# Design review: a minibinder against TusB

The target was TusB from Gammaproteobacteria, a small protein of the sulfur relay used in tRNA modification. Its site was a largely helical surface, with a hydrophobic center and a polar, charged rim.

Target sequence: MLHIIKTVSALEDAMPLCSEQDDILLIEDAVYAANSQHNAFSHLKNRSVFVLESDAQARGIANRISPSLTIVNYSGFVELTAKQDKSLTWD

Starting 65-residue minibinder: MSKEEEARAELEKKIEIIKKAIEEMEELLEKYKNDPKFRKKAKKIPLEELESMYRKKMELYKKLQ

Modelled complex:
């Protein structure tokens, strides 16, 4: 399953329902959790996590994204949705 | 450089980032509309979510102009 997360609080809500095989995509304000110094980053350890590049760039945090996460553009978003059987959006 | 000049430069950079994101999404939406091979590949795309992301970026771009 692909989990599309729009806010940091939505990440916390989604995590109990994420299996280890699920992909997580951080978009909008959720991109702040991609910094390893952010309190919510611990939820992302040992997970398959992607970050939308444009949202991170617009918020000035693209250079602070943990190297353990994968940065994608909108074409990468399309590929993620095609890879998984189903997607859920959390806001 | 003054705080005002730094803030203006950051705003202009943000506007350009948002403009490029809009252009990329427009290309994907156009492919979805006009390319049967792309539509078949993209069958599982939450199209409503892509359109919502596009609309939000357009609104933000408009506000920053």
């Amino acid at each position: 399953m692909l989990h599309i997360i729009k806010t940091v609080s939505a990440l916390e809500d989604a995590m109990p329902l994420c299996s280890e095989q699920d992909d997580i995509l951080l978009i909008e304000d959720a991109v702040y959790a991609a910094n390893s110094q952010h309190n919510a980053f611990s939820h992302l350890k040992n997970r398959s996590v992607f970050v939308l590049e444009s949202d991170a760039q617009a918020r000035g945090i693209a250079n602070r994204i943990s190297p353990s996460l994968t940065i994608v553009n909108y074409s990468g978003f399309v590929e993620l949705t095609a890879k998984q059987d189903k997607s859920l959006t959390w806001d | 450089m003054s705080k005002e000049e730094e803030a203006r430069a950051e705003l202009e950079k943000k506007i350009e980032i948002i403009k490029k994101a809009i252009e990329e999404m427009e290309e994907l939406l156009e492919k979805y509309k006009n390319d049967p091979k792309f539509r078949k590949k993209a069958k599982k795309i939450p199209l409503e979510e892509l359109e919502s992301m596009y609309r939000k970026k357009m609104e933000l771009y408009k506000k920053l102009q």

All structures and outcomes here were computed rather than measured, and real binding may differ.

In the starting design, binder Met25, Leu28, Phe38, Ile45, Pro46, Leu50 and Met53 covered the patch around target Tyr74, Phe77 and Val78. At the rim, binder Lys41, Lys44, Glu49, Lys56 and Lys57 formed salt bridges with target Glu79, Asp85, Lys6, Glu28 and Asp55, respectively. Each variant was made from the best binder so far, the incumbent, and compared with it.

## The hydrophobic center and charged rim

According to the prediction, Ile17→Glu, Glu24→Pro, Phe38→Glu and Lys41→Ser made the binder far worse at holding the target. No reliable pose emerged. Possible causes included charge replacing the nonpolar side chains against target Ala58 and Val78, proline disrupting helix 1, and removal of the partner for target Glu79.

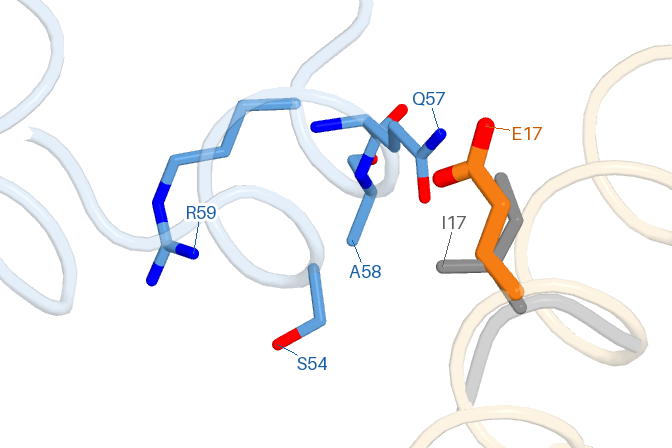
Ile17→Glu laid onto the incumbent's pose, with the old side chain gray, the new one orange, and target Ser54, Gln57, Ala58 and Arg59 blue. Only one of the repeated predictions is pictured each time, with dashes for its possible hydrogen bonds; only those that persist from model to model count as bonds in the text.

The variant carrying Glu24→Phe and Glu49→Ile was predicted to associate much less readily than the incumbent. Binder Glu24 had hydrogen-bonded to target Asn73 and the Tyr74 backbone, while Glu49 had paired with target Lys6. Neither hydrophobic replacement could supply those bonds, a plausible explanation, although the new pose was uncertain.

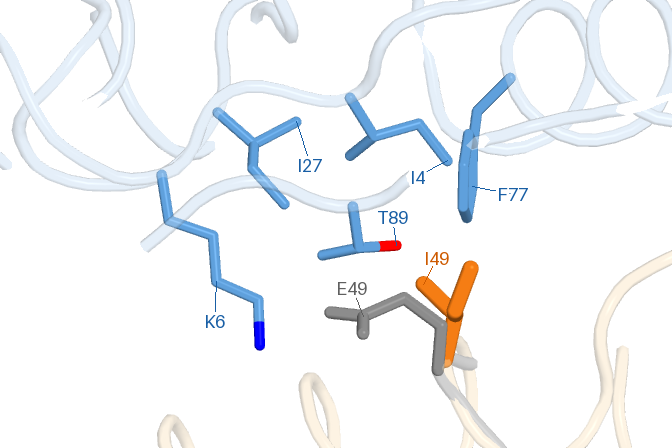
Glu49→Ile near target Ile4, Lys6 and Thr89.

Leu28→Ile with Ile45→Phe was unfavorable for predicted binding. Binder Ile28 kept the contacts with target Tyr74 and Val78, and Phe45 reached beyond target Val78 to Phe77 and Thr81. However, binder Pro46 and Leu50 lost target Phe77, and Ile17 lost target Ser54. The larger ring may have gained its contacts by displacing its neighbors.

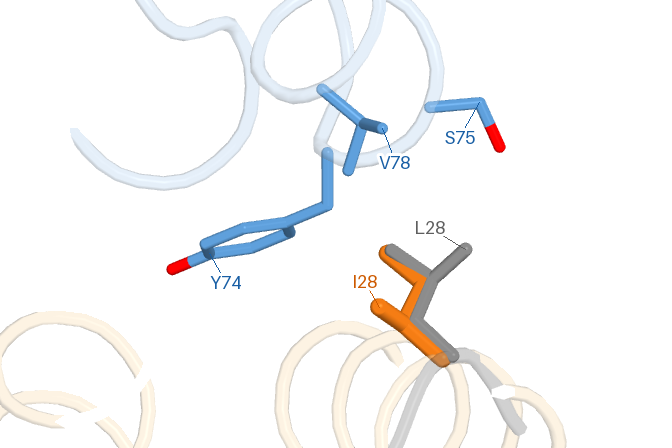
Leu28→Ile beside target Tyr74, Ser75 and Val78.

For Leu28→Val with Lys57→Tyr, the predicted call was sharply reduced binding. The binder could not be placed with confidence. Valine offered less reach toward target Tyr74 and Val78, and tyrosine lacked the charge to pair with target Asp55, so either edit could have contributed.

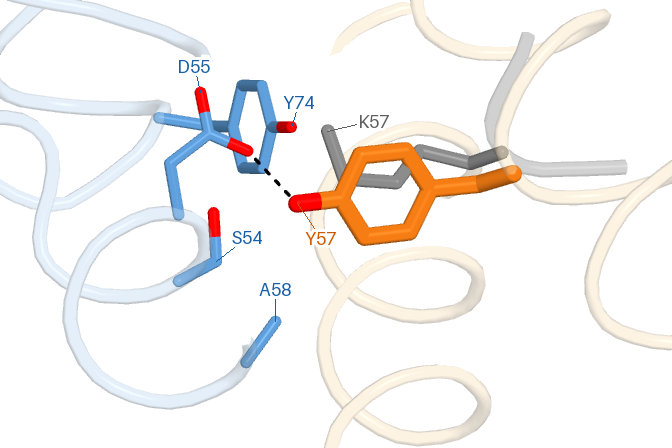
Lys57→Tyr near target Asp55 and Tyr74.

Introduced together, Ala21→Leu, Lys41→Arg, Leu50→Tyr and Lys56→His severely compromised the expected affinity. There was no dependable structure to interpret. Binder Ala21 had only grazed target Ser54 and Tyr74, but leucine may have overfilled that space, and a mostly neutral histidine was probably a poorer partner for target Glu28.

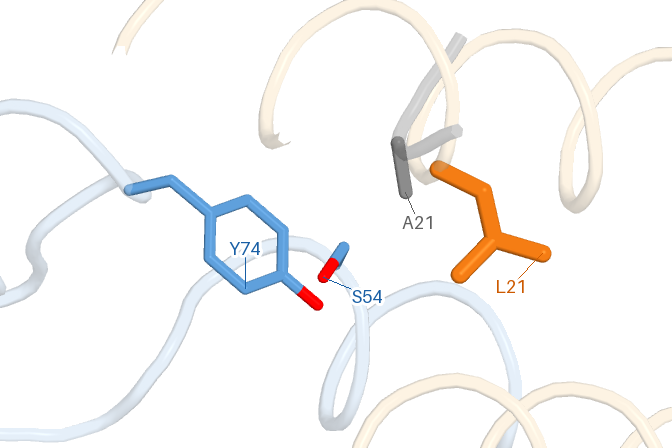
Ala21→Leu laid onto the incumbent's pose, beside target Ser54 and Tyr74.

The prediction was that Asn34→Lys, Leu47→Pro, Lys56→Ile and Lys57→Phe left the binder far less able to hold the target. The pose was unresolved, but the lysines serving target Glu28 and Asp55 were gone. Binder positions 34 and 47 had made no lasting contact, though proline could have altered helix 3.

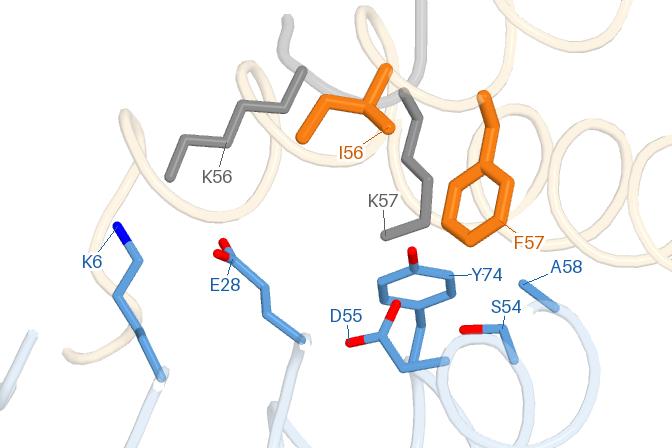
Lys57→Phe and Lys56→Ile near target Glu28, Asp55 and Tyr74.

## The binder's loop and flanking helices

With Lys44→His and Ile45→Leu, the binder was predicted to associate far more readily, and this variant became the incumbent. Binder His44 exchanged the salt bridge to target Asp85 for packing and a hydrogen bond to that residue's backbone. Leu45 kept target Val78 and added Phe77, while binder Ala21 settled against target Tyr74. Leucine, branching farther from the backbone than isoleucine, may have fitted the patch better, but the edits were not tested separately.

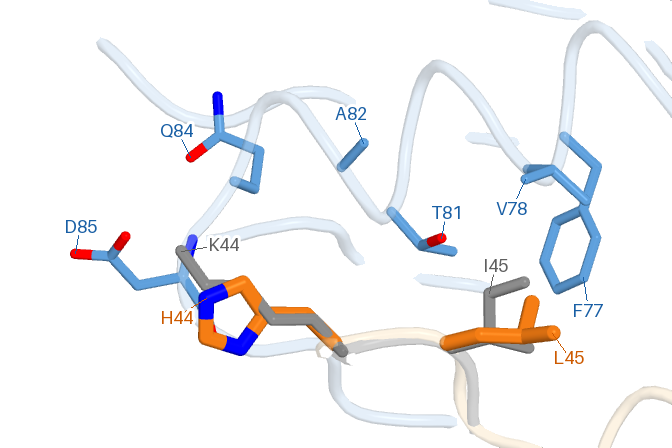
Lys44→His and Ile45→Leu near target Phe77, Val78 and Asp85.

The combination of Ala21→Phe, Leu28→Gly, Leu45→Gln and Pro46→Thr was computed to be highly unfavorable for binding. The replaced residues had covered target Tyr74, Phe77, Val78 and Thr81. No trustworthy pose remained, perhaps because glycine and the polar replacements stripped away hydrophobic cover while phenylalanine crowded a small space.

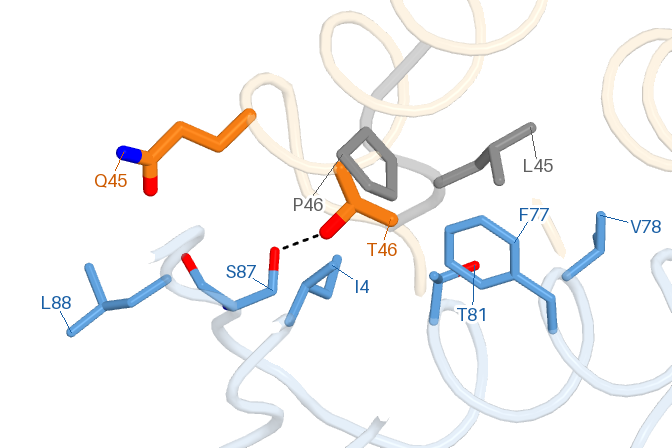
Pro46→Thr and Leu45→Gln near target Phe77, Val78 and Thr81.

For Lys33→Glu, His44→Lys, Leu50→Phe and Met53→Ile, the predicted call was enhanced binding, and all were carried forward alongside Leu45. Binder Phe50 spanned target Tyr74 and Phe77, where leucine had reached only Phe77. Ile53 met target Ile27 and Phe77, where methionine had met Tyr74 and Phe77. The restored Lys44 lay against target Ala82 and hydrogen-bonded to the Gln84 backbone, while binder position 33 stayed out of steady contact.

Elsewhere, binder Leu28 shifted from target Val78 to Ser75, and Lys56 and Lys57 gained packing against target Glu28 and Tyr74, respectively. Binder Ala21 eased away from target Tyr74, and Pro46 from target Phe77. A ring nestled against both target aromatics offered a plausible explanation, though no edit could be credited alone.

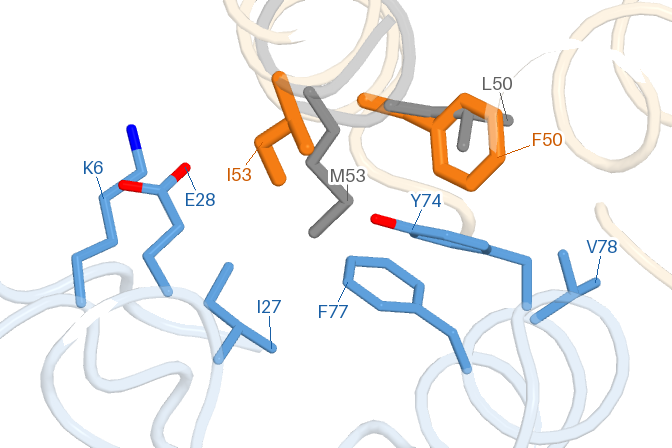
Met53→Ile and Leu50→Phe near target Ile27, Tyr74 and Phe77.

Introduced into this new incumbent, Glu24→Leu and Leu45→Phe greatly compromised the modelled affinity. Binder Leu24 still touched target Tyr74 but gave up the hydrogen bond to its backbone and the contact with Asn73. Phe45 kept target Val78 and lost Phe77, so a larger side chain did not guarantee broader coverage.

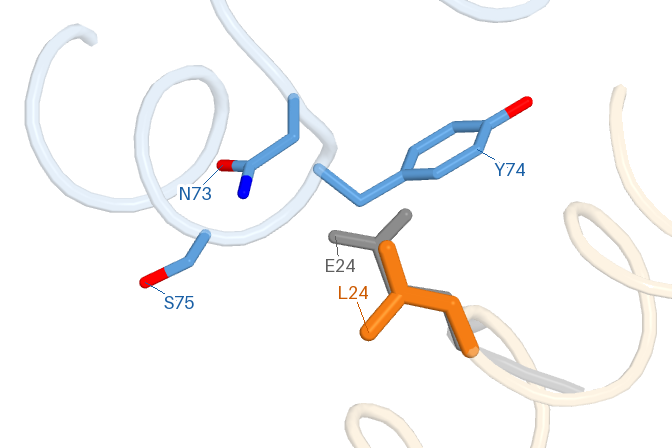
Glu24→Leu beside target Asn73, Tyr74 and Ser75.

## The binder's helices across target Tyr74 and Lys6

According to the prediction, Glu24→Ile, Leu28→Tyr, Lys44→Asn and Glu49→Ser made the binder much worse at holding the target. Its placement was uncertain. Removing the carboxylates that had engaged target Lys6 and the Tyr74 backbone may have mattered, as may the added bulk beside target Ser75.

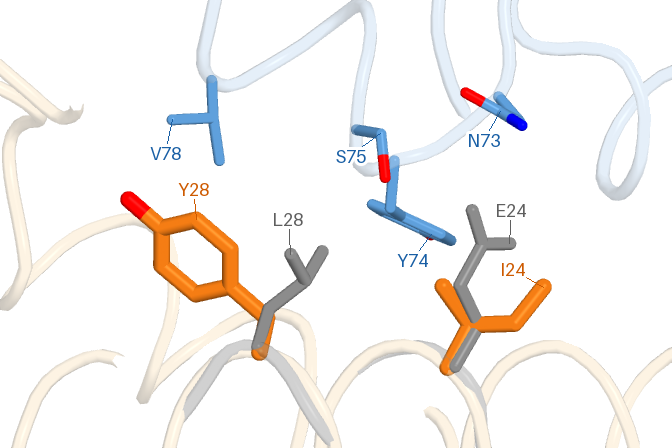
Glu24→Ile and Leu28→Tyr laid onto the incumbent's pose, near target Asn73, Tyr74 and Ser75.

The Glu49→Pro and Ile53→Met variant was expected to associate far less readily. Binder Pro49 touched target Ile4, replacing the salt bridge to Lys6 and the packing against Thr89. Met53 added target Tyr74, but binder Phe50 and Lys57 lost their packing against that ring. A renewed salt bridge from binder Lys41 to target Glu79 apparently did not compensate, and proline may also have strained helix 3.

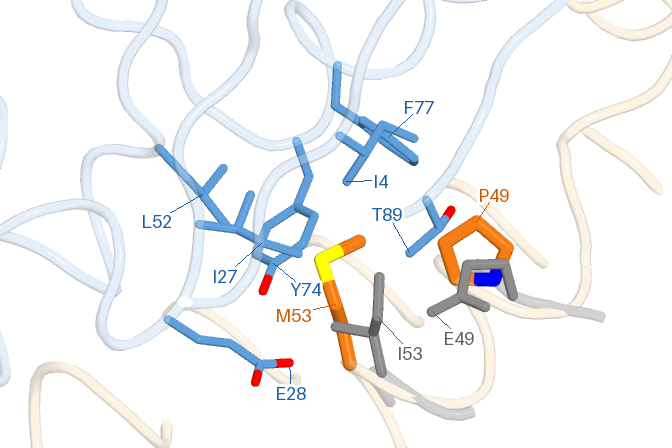
Ile53→Met and Glu49→Pro near target Ile4, Ile27, Tyr74 and Phe77.

Ile17→Arg with Ala21→Leu was strongly unfavorable for predicted binding. Binder Ile17 had rested against target Ser54, Gln57 and Ala58, with Ala21 a helical turn away. Longer side chains might have pushed helix 1 off this surface, but no reliable pose was available to show it.

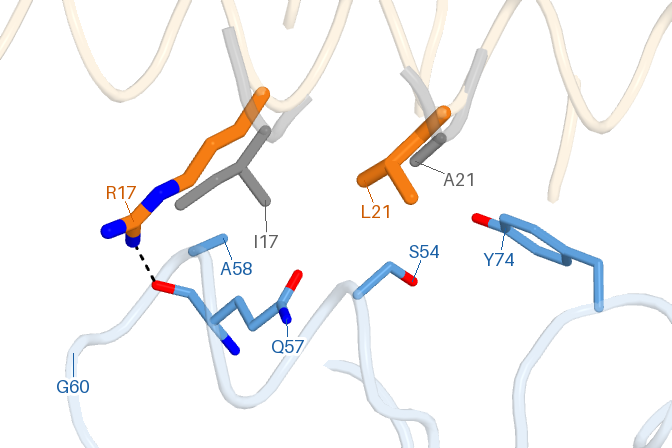
Ile17→Arg and Ala21→Leu near target Ser54, Gln57, Ala58 and Tyr74.

The computed verdict on Ala21→Leu, Met25→Ile, Leu28→Tyr and Lys56→His was greatly reduced binding. These edits reshaped the helix 1 face over target Tyr74 and removed the lysine paired with target Glu28. The complex was too uncertain to distinguish crowding from loss of charge.

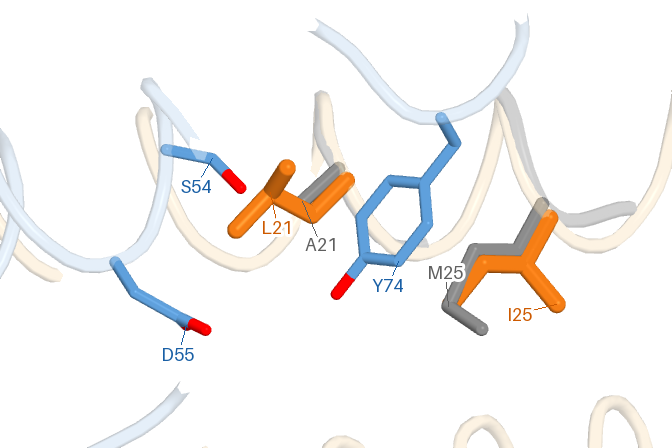
Ala21→Leu and Met25→Ile laid onto the incumbent's pose, near target Ser54, Asp55 and Tyr74.

## Packing around target Tyr74, Phe77 and Val78

Together, Leu28→Val, Pro46→Ala, Ile53→Phe and Lys57→Glu gave a far lower predicted affinity. No convincing pose formed. In the incumbent's arrangement, binder Glu57 would have faced the like charge of target Asp55, and Phe53 might have crowded target Ile27 and Phe77.

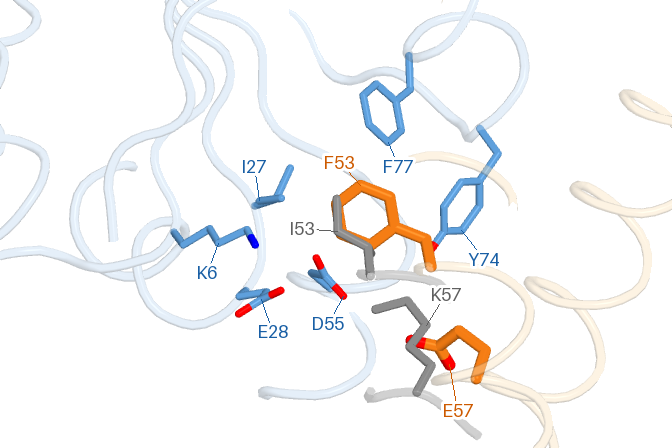
Ile53→Phe and Lys57→Glu near target Ile27, Asp55, Tyr74 and Phe77.

As modelled, Leu28→Val, Phe38→Val, Pro46→Gln and Phe50→Ile left the binder far worse at holding the target. The new contacts could not be established. Smaller side chains probably covered target Tyr74, Phe77 and Val78 less fully, and glutamine replaced the rigid proline beside target Thr81.

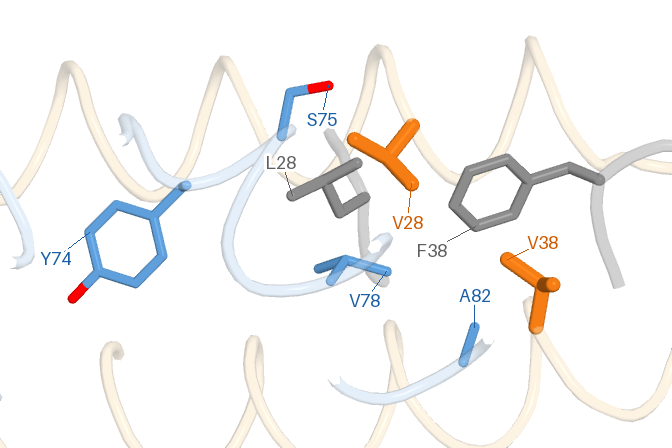
Leu28→Val and Phe38→Val near target Tyr74, Ser75, Val78 and Ala82.

The variant with Leu28→Ile, Lys44→Asn, Ile53→Met and Tyr54→Asn was predicted to associate much less readily. Binder Ile28 lost target Ser75, and Asn44 touched target Thr81 in place of Ala82 and the Gln84 backbone. Met53 traded target Ile27 and Phe77 for Tyr74. Binder Leu45 and Lys57 also lost packing against target Val78 and Tyr74, respectively, suggesting a general loosening. Binder position 54 had no steady contact before or after, so its role was unexplained.

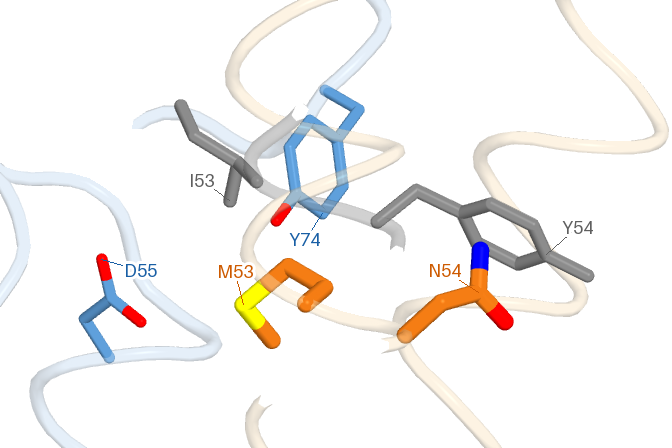
Ile53→Met and Tyr54→Asn near target Asp55 and Tyr74, with the old binder laid onto the new pose.

Lys13→Arg with Leu28→Ile was roughly neutral for predicted binding, and the incumbent stayed. Binder Arg13 only brushed target Gln57, where lysine had made no steady contact. Ile28 kept target Tyr74 and exchanged Ser75 for Val78. Isoleucine thus appeared tolerable here, suggesting that its companion edits lay behind the earlier losses.

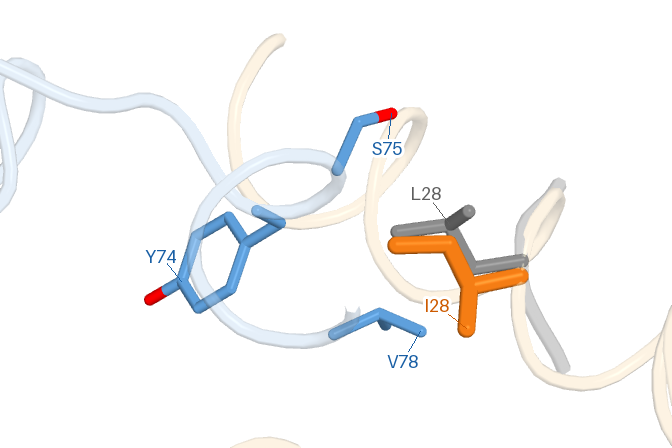
Leu28→Ile beside target Tyr74, Ser75 and Val78.

## The interface as a whole

The best design carried Lys33→Glu, Ile45→Leu, Leu50→Phe and Met53→Ile, with position 44 back at lysine. It was predicted to bind far better than the start, with a confidently modelled interface.

Final sequence: MSKEEEARAELEKKIEIIKKAIEEMEELLEKYENDPKFRKKAKKLPLEEFESIYRKKMELYKKLQ

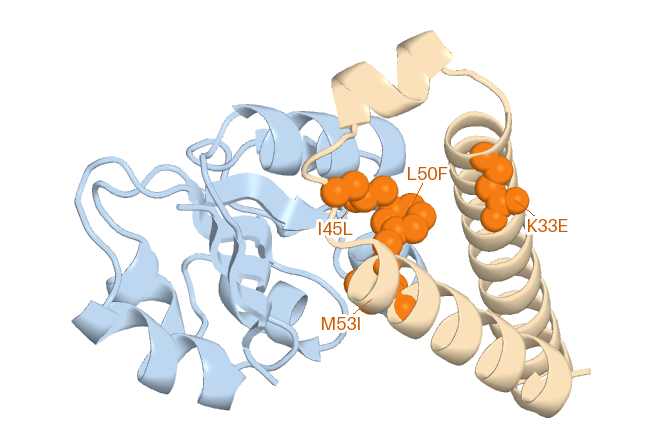
The final complex, with the target pale blue, the binder pale orange, and side chains that differ from the start as orange spheres.

The predictions favored closely fitted hydrophobic cover over target Tyr74, Phe77 and Val78: leucine at binder position 45, phenylalanine at 50 and isoleucine at 53, supported by Met25, Phe38 and leucine or isoleucine at 28. Binder Ile17 and Pro46 extended that cover to target Ala58 and Thr81, while position 21 stayed small.

At the rim, they favored binder Glu24 for the backbone of target Tyr74, Lys44 for the backbone of target Gln84, Glu49 for target Lys6, and Lys56 and Lys57 for target Glu28 and Asp55. Histidine also appeared acceptable at binder position 44.

They disfavored variants that removed the binder's charges at 24, 49, 56 or 57, put charge at 17, enlarged 21, placed phenylalanine at 45, trimmed the side chains at 28, 38 or 50, or added proline to a helix. Because every variant combined edits, these preferences remained inferences about individual positions.